# A helical minibinder for D-3-phosphoglycerate dehydrogenase

The binder covered a surface of bacterial D-3-phosphoglycerate dehydrogenase where nonpolar side chains from several strands lay between helices, bordered by charged residues. The binder had 64 residues, and its two helices both met this surface.

Target sequence: MIHLPESTALVVGVGGIGAETARLCEAFGMRVVGVDARREDAPPGVAEMHPPEALDRLLPEADFVVVTVPHTPHTEGMMDAARFALMKPSAFLVNIGRGMTVKLDDLNRALRDGAIGGAGLDVYEVEPLPADHPLWTAPNVMLTPHVAGHGPYLDERRLEIVVDNARRFASGEALRNVVDKANRF

Starting binder sequence: SEEEKREMREAIRRMVREAAAEAFDELERDLEERGLPLEERIERLSAAAILVEVFQQALLRQIS

Here is the predicted structure of the unmutated complex.
């Protein structure tokens, strides 16, 4: 009996990616709460919209915190030790926005101390994530290379791999090569 | 019981797989219809895949 419908997803940044994230979370039956500096009206799939000043109050209620904001002086390092301490010890952090929005040293400590339940990261303060970064051995974290490529020559093979992995995940098949840190541990 | 936990994990994986399949198909079609550049479509699909994997891991952790 799986109860994602009893879960709260806190989507930080409700722009293009954030709104799509909200709809995906709702498709799994989750209650979605949005935080955005400029957006006041709730898009489809978002139960509540809040300004950035509400973030600390909302973090204790979230089972998933999904960061989708751009990197600005206001968002730089916004997810830090103090905010991880506000999260549920069972909660998961997901950063699919920009790497400088999450302080990775603080996240590494939070994961190792069991202060949060886990994390999924596609972006990092320094990219690629240095081979000696402690996150490579941190518990309960999924690390992917920043698969949204840089520059104009992102090839169709990467798109094919991403789409194929999404389809393989959906069918229960083993994922190809992009999202697997196990080979480095 | 250990058998009950195993059955619950299998049910979780099956439910997540079924919901994800439909959601990814819809997202891929939406991104294509909106005419987004290849780089952006890859970013959005990758973000969705990561998110779904996190959901599954969070659910499975509750069983153990």
């Amino acid at each position: 009996m799986i109860h994602l419908p009893e879960s709260t997803a806190l989507v930080v940044g409700v722009g293009g990616i954030g709104a799509e994230t909200a709809r995906l979370c709702e498709a799994f039956g989750m209650r979605v709460v949005g935080v955005d500096a400029r957006r006041e009206d709730a898009p489809p799939g978002v139960a509540e919209m809040h300004p950035p000043e509400a973030l600390d109050r909302l973090l204790p209620e979230a089972d998933f915190v999904v960061v989708t904001v751009p990197h600005t002086p206001h968002t730089e390092g916004m997810m830090d030790a103090a905010r991880f301490a506000l999260m549920k010890p069972s909660a998961f952090l997901v950063n699919i926005g920009r790497g400088m929005t999450v302080k990775l040293d603080d996240l590494n400590r939070a994961l190792r101390d069991g202060a949060i339940g886990g994390a999924g990261l596609d972006v990092y303060e320094v990219e690629p994530l240095p081979a000696d970064h402690p996150l490579w051995t941190a518990p309960n974290v999924m690390l992917t290379p920043h698969v949204a490529g840089h520059g104009p020559y992102l090839d169709e093979r990467r798109l094919e791999i991403v789409v194929d992995n999404a389809r393989r995940f959906a069918s229960g098949e083993a994922l190809r090569n992009v999202v697997d840190k196990a080979n480095r541990f | 019981s250990e058998e009950e936990k195993r059955e619950m994990r299998e049910a979780i994986r099956r439910m997540v797989r079924e919901a994800a399949a439909e959601a990814f198909d819809e997202l891929e079609r939406d991104l294509e219809e909106r005419g987004l550049p290849l780089e952006e479509r890859i970013e959005r699909l990758s973000a969705a895949a990561i998110l779904v994997e996190v959901f599954q891991q969070a659910l499975l952790r509750q069983i153990s």

All structures and binding effects described here were inferred by computation, not observed in experiments. Each variant was compared with its parent, the best design up to that point. Mutations always refer to the binder.

## 1. Q56M

Q56M left predicted binding about the same. In the binder's second helix, Gln56 had rested against the target's Phe169, and methionine did likewise. Similar reach may have mattered more here than polarity. The starting design remained the parent.

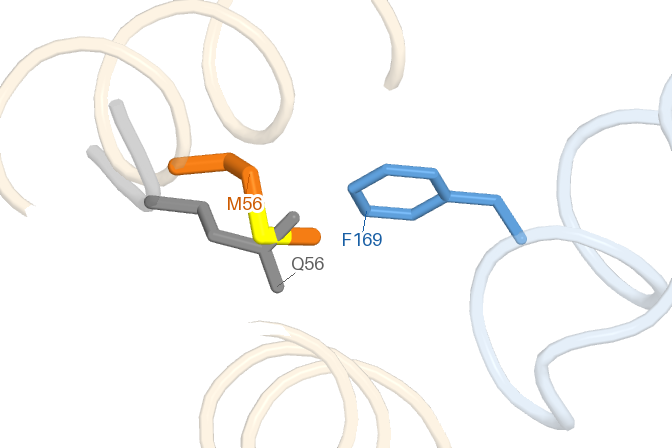
Q56M beside the target's Phe169, with the old side chain gray, the new one orange and target residues blue, as in all the close-ups. In every panel, a dashed line is a polar contact in that particular model; a bond that most other predictions lack is treated as absent in the text.

## 2. E53D/V54L

The E53D/V54L variant ranked worse and was dropped. Binder Asp53 kept glutamate's contact with the target's Met142 and added Phe169. Binder Val54, however, had fitted against the target's strand residues Phe64, Phe92 and Val94, whereas leucine retained only Val94. The larger side chain may have fitted poorly, although neither mutation was tested alone.

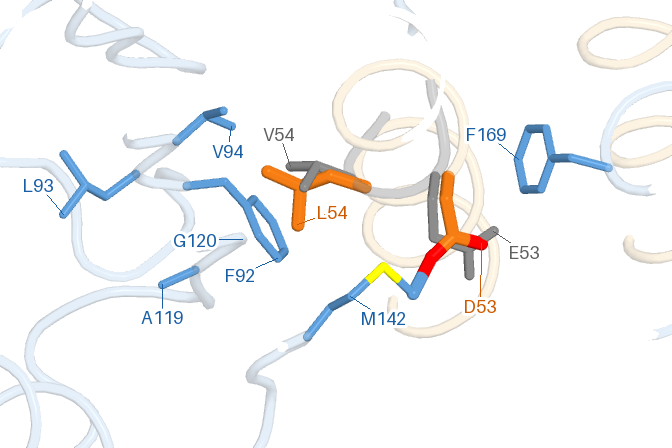
V54L and E53D with target residues including Phe92, Val94, Met142 and Phe169.

## 3. R17M/R44N

With R17M/R44N, the ranking hardly moved. On the first helix, Met17 gave up arginine's contacts with the target's Ala170 and Ser171. On the second, Asn44 only grazed the target's Glu20, with which arginine had formed a salt bridge. The binder shifted, and its Asp30 paired with the target's Arg23, perhaps offsetting the losses. The parent stayed.

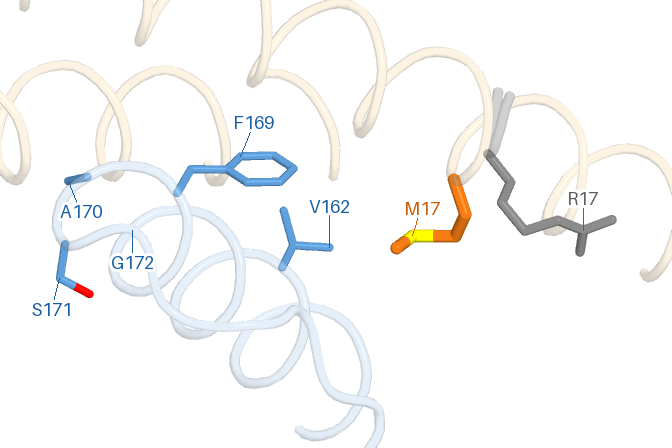
R17M near the target's Phe169, Ala170, Ser171 and Gly172.

## 4. R44K/A47S/F55Y

Predicted binding was weaker for R44K/A47S/F55Y, which was discarded. The model could not place this binder reliably, so its new contacts were unknown. In the parent, Ala47 had touched the target's Ile96, and Phe55 had nestled among the target's Leu4, Cys25, Phe28, Met30 and Phe64. Hydroxyl groups in such nonpolar surroundings could have cost more than the charge-preserving swap to lysine.

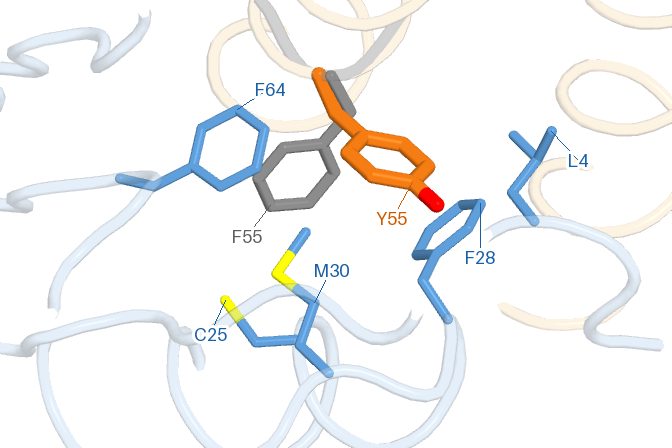
F55Y with the target's Leu4, Cys25, Phe28, Met30 and Phe64.

## 5. R44V

R44V was predicted to bind about as well as the parent, which was retained. Valine still touched the target's Glu20 but could not form a salt bridge, while binder Asp30 again gained one with the target's Arg23. This single mutation suggested that a positive charge at position 44 was dispensable.

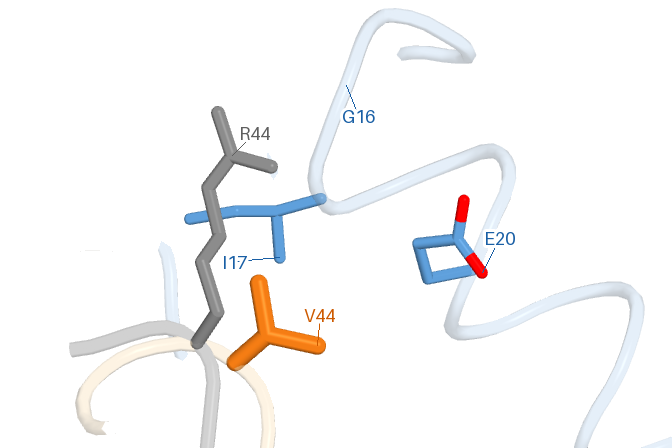
R44V beside the target's Gly16, Ile17 and Glu20.

## 6. M15I/A21M/I50N

M15I/A21M/I50N made no appreciable difference to the ranking and was not kept. Binder position 15 had no lasting target contact with either side chain, and Met21 touched the target's Ala170 as alanine had. Binder Ile50 had lain against the target's Ile96, Asp122 and Met142, whereas asparagine merely brushed that area. Isoleucine may have contributed little in this partly polar spot.

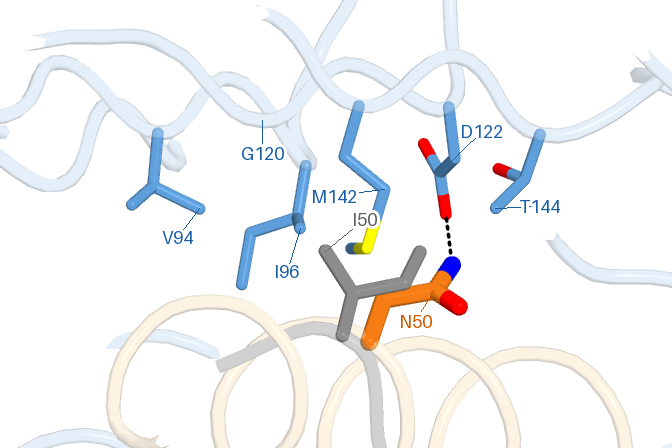
I50N with target residues including Ile96, Asp122, Met142 and Thr144.

## 7. R41T/L51Y

By the model, R41T/L51Y was far less likely to bind, and it was rejected. No reliable bound arrangement emerged. Binder Arg41 had scarcely reached the target's Leu159, but Leu51 had been enclosed by the target's Thr21, Leu24, Val66 and Val94. A bulky ring with a hydroxyl in that pocket was the likelier problem, though the mutations were not separated.

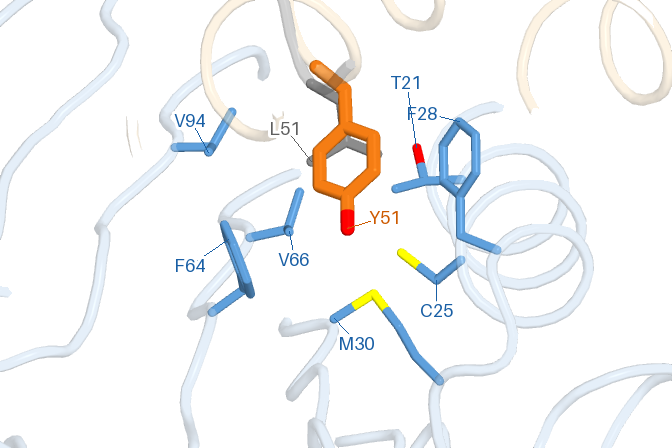
L51Y with target residues including Thr21, Cys25, Val66 and Val94.

## 8. I12V/F55G

I12V/F55G ranked far worse, leaving the parent in place. Here too the model found no dependable placement. Binder Ile12 had made no persistent target contact, whereas Phe55 had filled the nonpolar patch around the target's Phe28, Met30 and Phe64. Glycine probably left that space empty, and it also tends to destabilize helices.

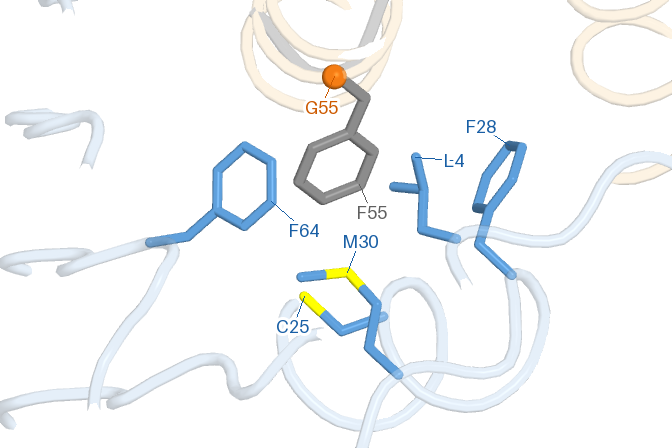
F55G with the target's Leu4, Cys25, Phe28, Met30 and Phe64.

## 9. L38I/L51H

The L38I/L51H variant was predicted to bind worse and was set aside. Binder Ile38 preserved leucine's contacts with the target's Asp155, Glu156 and Leu159. Binder His51 kept all of leucine's neighbors and added the target's Ile96. Contacts alone therefore did not explain the result, but burying histidine's polar nitrogens without hydrogen-bond partners could have.

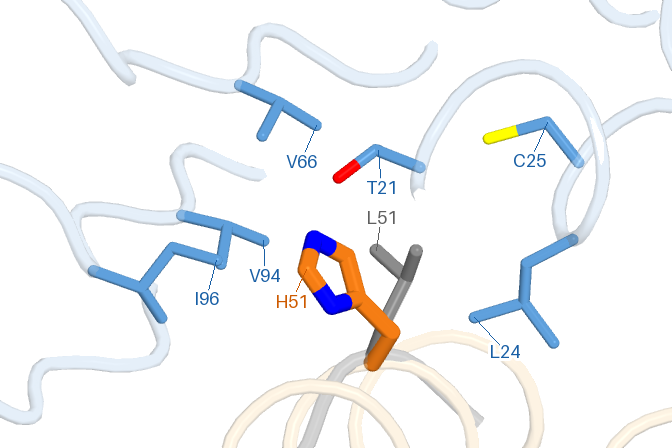
L51H among target residues including Thr21, Leu24, Val66, Val94 and Ile96.

## 10. E53R/R61K

Predicted binding was stronger with E53R/R61K, which became the parent. Binder Arg53 reached the target's Phe169 as well as Met142, and Lys61 settled against the target's Phe92 and Asn140, where arginine had only skimmed the surface. Both new side chains could offer a hydrocarbon stem while keeping their charge in water. Asp53 had also reached Phe169 in a weaker variant, so that contact guaranteed nothing. Binder Asp30 additionally paired with the target's Arg23.

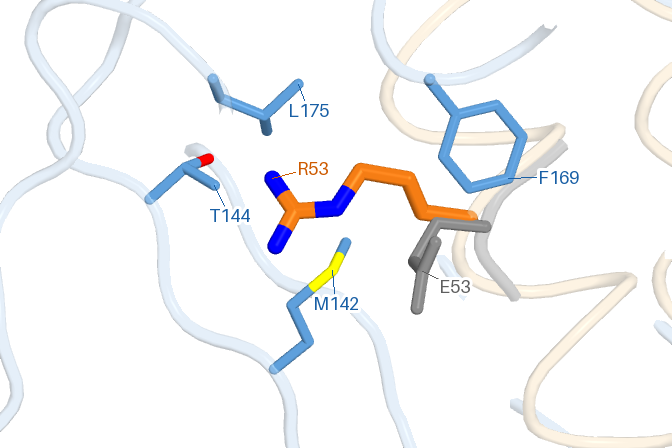
E53R with the target's Met142, Thr144, Phe169 and Leu175.

## 11. E26R

E26R ranked better and was carried forward. On the first helix, Glu26 had made no sustained target contact, and arginine now lay near the target's Arg23, a normally unfavorable pairing. Binder Arg44 also lost its salt bridge. Binder Asp30 no longer sat close to the target's Glu20, which may have eased repulsion, but the contacts gave no clear explanation.

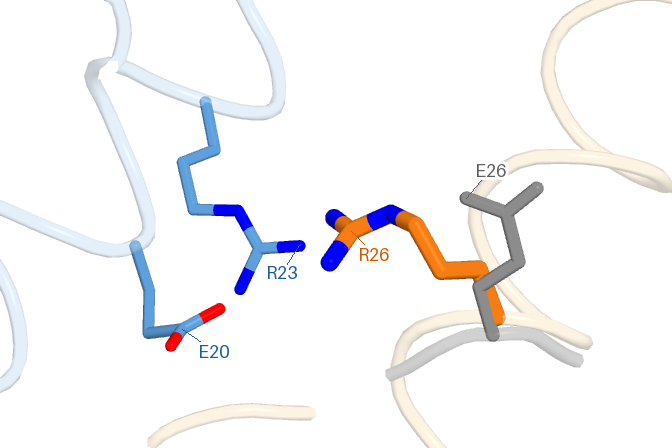
E26R near the target's Glu20 and Arg23.

## 12. L38A/I63V

L38A/I63V weakened predicted binding and was not adopted. Near the start of the second helix, Ala38 lost leucine's contacts with the target's Asp155, Glu156 and Leu159, and binder Ile42 lost the target's Arg158. Binder position 63 had no regular contact before or after. In this parent, that end of the interface seemed to loosen.

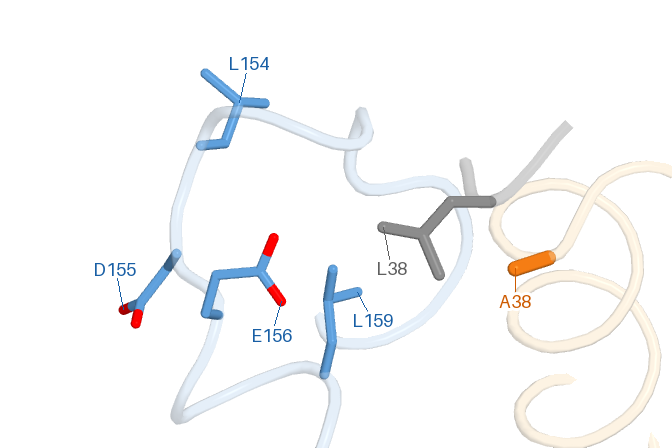
L38A with the target's Leu154, Asp155, Glu156 and Leu159.

## 13. L38P/Q56M/K61A

The model judged L38P/Q56M/K61A less likely to bind, so the parent stood. Binder Pro38 made only glancing contact with the target's Leu154 and Leu159, and Ala61 lost lysine's reach to the target's Phe92, Gly117 and Asn140. Binder Met56 stayed on the target's Phe169. Since Q56M had been neutral earlier, the losses at both ends of the helix were the more plausible causes.

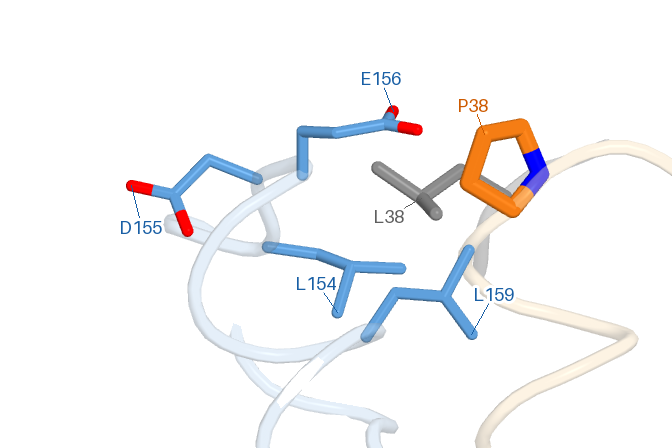
L38P with the target's Leu154, Asp155, Glu156 and Leu159.

## 14. A19K/I50L

A19K/I50L was predicted to bind better and became the new parent. Binder Lys19 touched the target's Phe28, as alanine had. Binder Leu50 kept the target's Asp122 but traded Ile96 for the strand residues Gly120 and Leu121. Elsewhere, binder Gln57 gained the target's Met142, and Arg44 recovered its salt bridge. Leucine's branching may have suited the strand surface, although Lys19 could have contributed.

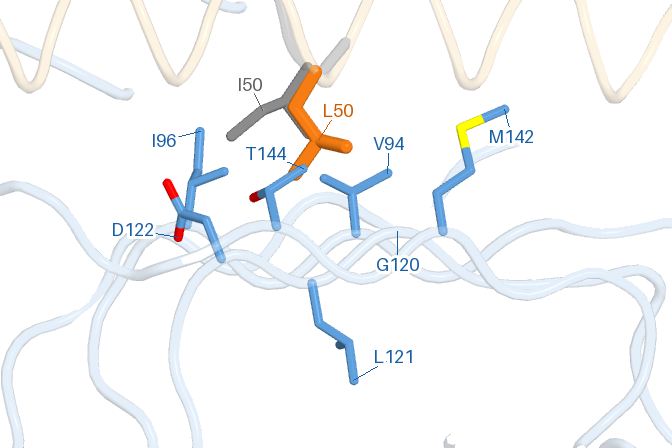
I50L with target residues including Ile96, Gly120, Leu121 and Asp122.

## 15. L38I/L51H/F55Y

For L38I/L51H/F55Y, predicted binding was weaker, and the parent was kept. Binder Ile38 again preserved its contacts, but His51 retained only the target's Leu24 from leucine's pocket. Binder Tyr55 hydrogen-bonded to the backbone of the target's Phe28 while losing Cys25, and binder Val54 lost the target's Phe64. The new bond apparently could not repay poorer nonpolar packing.

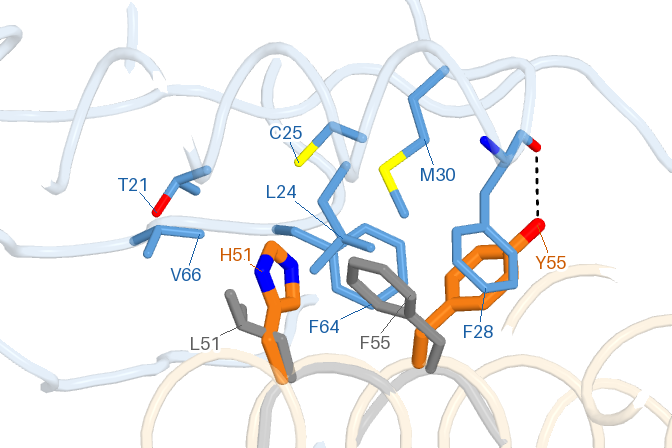
F55Y and L51H with target residues including Leu24, Phe28, Met30 and Phe64.

## 16. L38A/E39N/R44Y

L38A/E39N/R44Y ranked better and replaced the parent. Binder Tyr44 lay against the target's Gly16, Ile17 and Glu20 as arginine had, without the salt bridge. Binder Asn39 exchanged glutamate's hydrogen bond to the backbone of the target's Gly149 for contact with Asp155. This time binder Ala38 held the target's Asp155, Glu156 and Leu159. Removing a negative charge beside acidic residues may have let the helix settle closer, and tyrosine offered a broad packing surface, but no mutation could be credited individually.

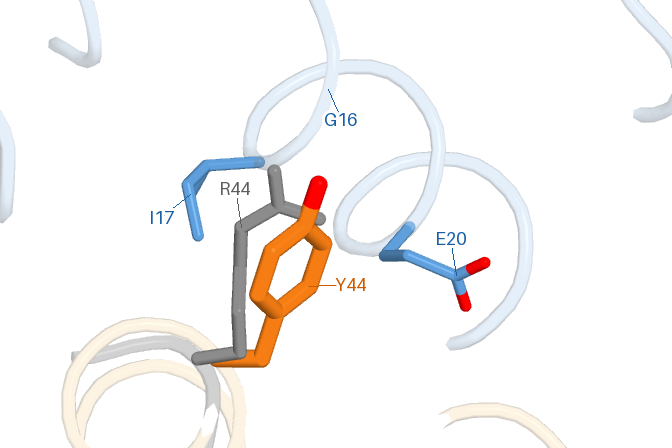
R44Y beside the target's Gly16, Ile17 and Glu20.

## 17. R17V/K19M/A20I

R17V/K19M/A20I was predicted to bind far worse and was discarded. Binder Met19 kept the target's Phe28, and Val17 kept Ala170 while trading Gly172 for Ser171. Binder Ile20 touched the target's Ala166 instead of Phe169, and binder Val16 also lost Phe169. Bulk in place of alanine may have pushed the first helix off that ring. The β-branched valine and isoleucine may also have suited a helix less well.

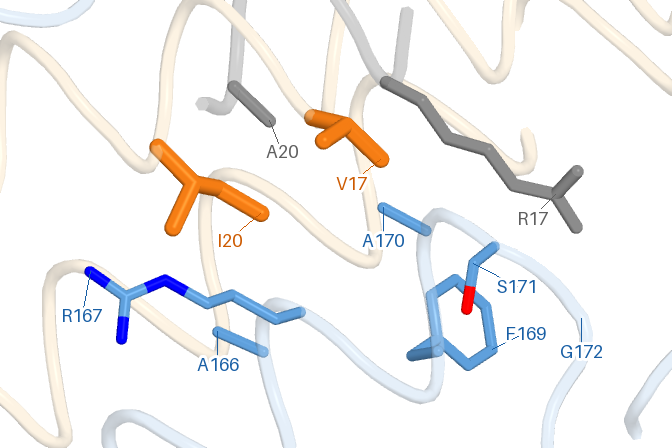
R17V and A20I with target residues including Ala166, Phe169, Ala170 and Gly172.

## The final design

Variant 16 was the best design overall, carrying A19K/E26R/L38A/E39N/R44Y/I50L/E53R/R61K. It ranked far better than the starting design, and its interface was predicted with confidence.

Final binder sequence: SEEEKREMREAIRRMVREKAAEAFDRLERDLEERGLPANERIEYLSAAALLVRVFQQALLKQIS

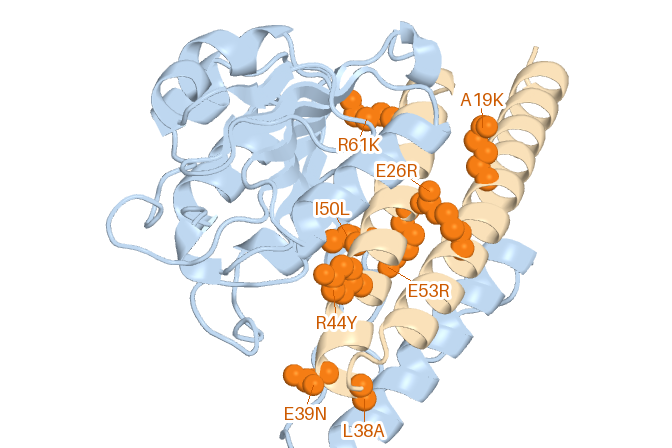
The final complex, with the target pale blue, the binder pale orange and side chains that differ from the start shown as orange spheres.

## What this target wants from a binder

The predictions favored a closely fitted nonpolar core on the binder's second helix. Leu51 occupied the pocket formed by the target's Thr21, Leu24, Val66 and Val94. Binder Val54 covered the target's Phe64, Phe92 and Val94, and Phe55 met the target's Phe28, Met30 and Phe64. Every variant altering these binder positions ranked worse, though always with other mutations present. Binder Ala47 and Val52 extended this core, and position 50 was more tolerant, with leucine in the best design.

Around the core, the predictions favored long side chains such as binder Arg53, against the target's Met142 and Phe169, and Lys61, against the target's Phe92 and Asn140. Position 44 needed no salt bridge and accepted valine or tyrosine. Binder Ala38 held its contacts in the design that also had Asn39 and Tyr44, but not in an earlier one. On the first helix, arginine was preferred to glutamate at position 26, for unclear reasons, and small Ala20 appeared to suit the target's Phe169.

The predictions argued against polar rings at binder positions 51 and 55, glycine at 55, and extra bulk at 20 or 54. An added contact or hydrogen bond did not appear to compensate for disturbing the nonpolar core.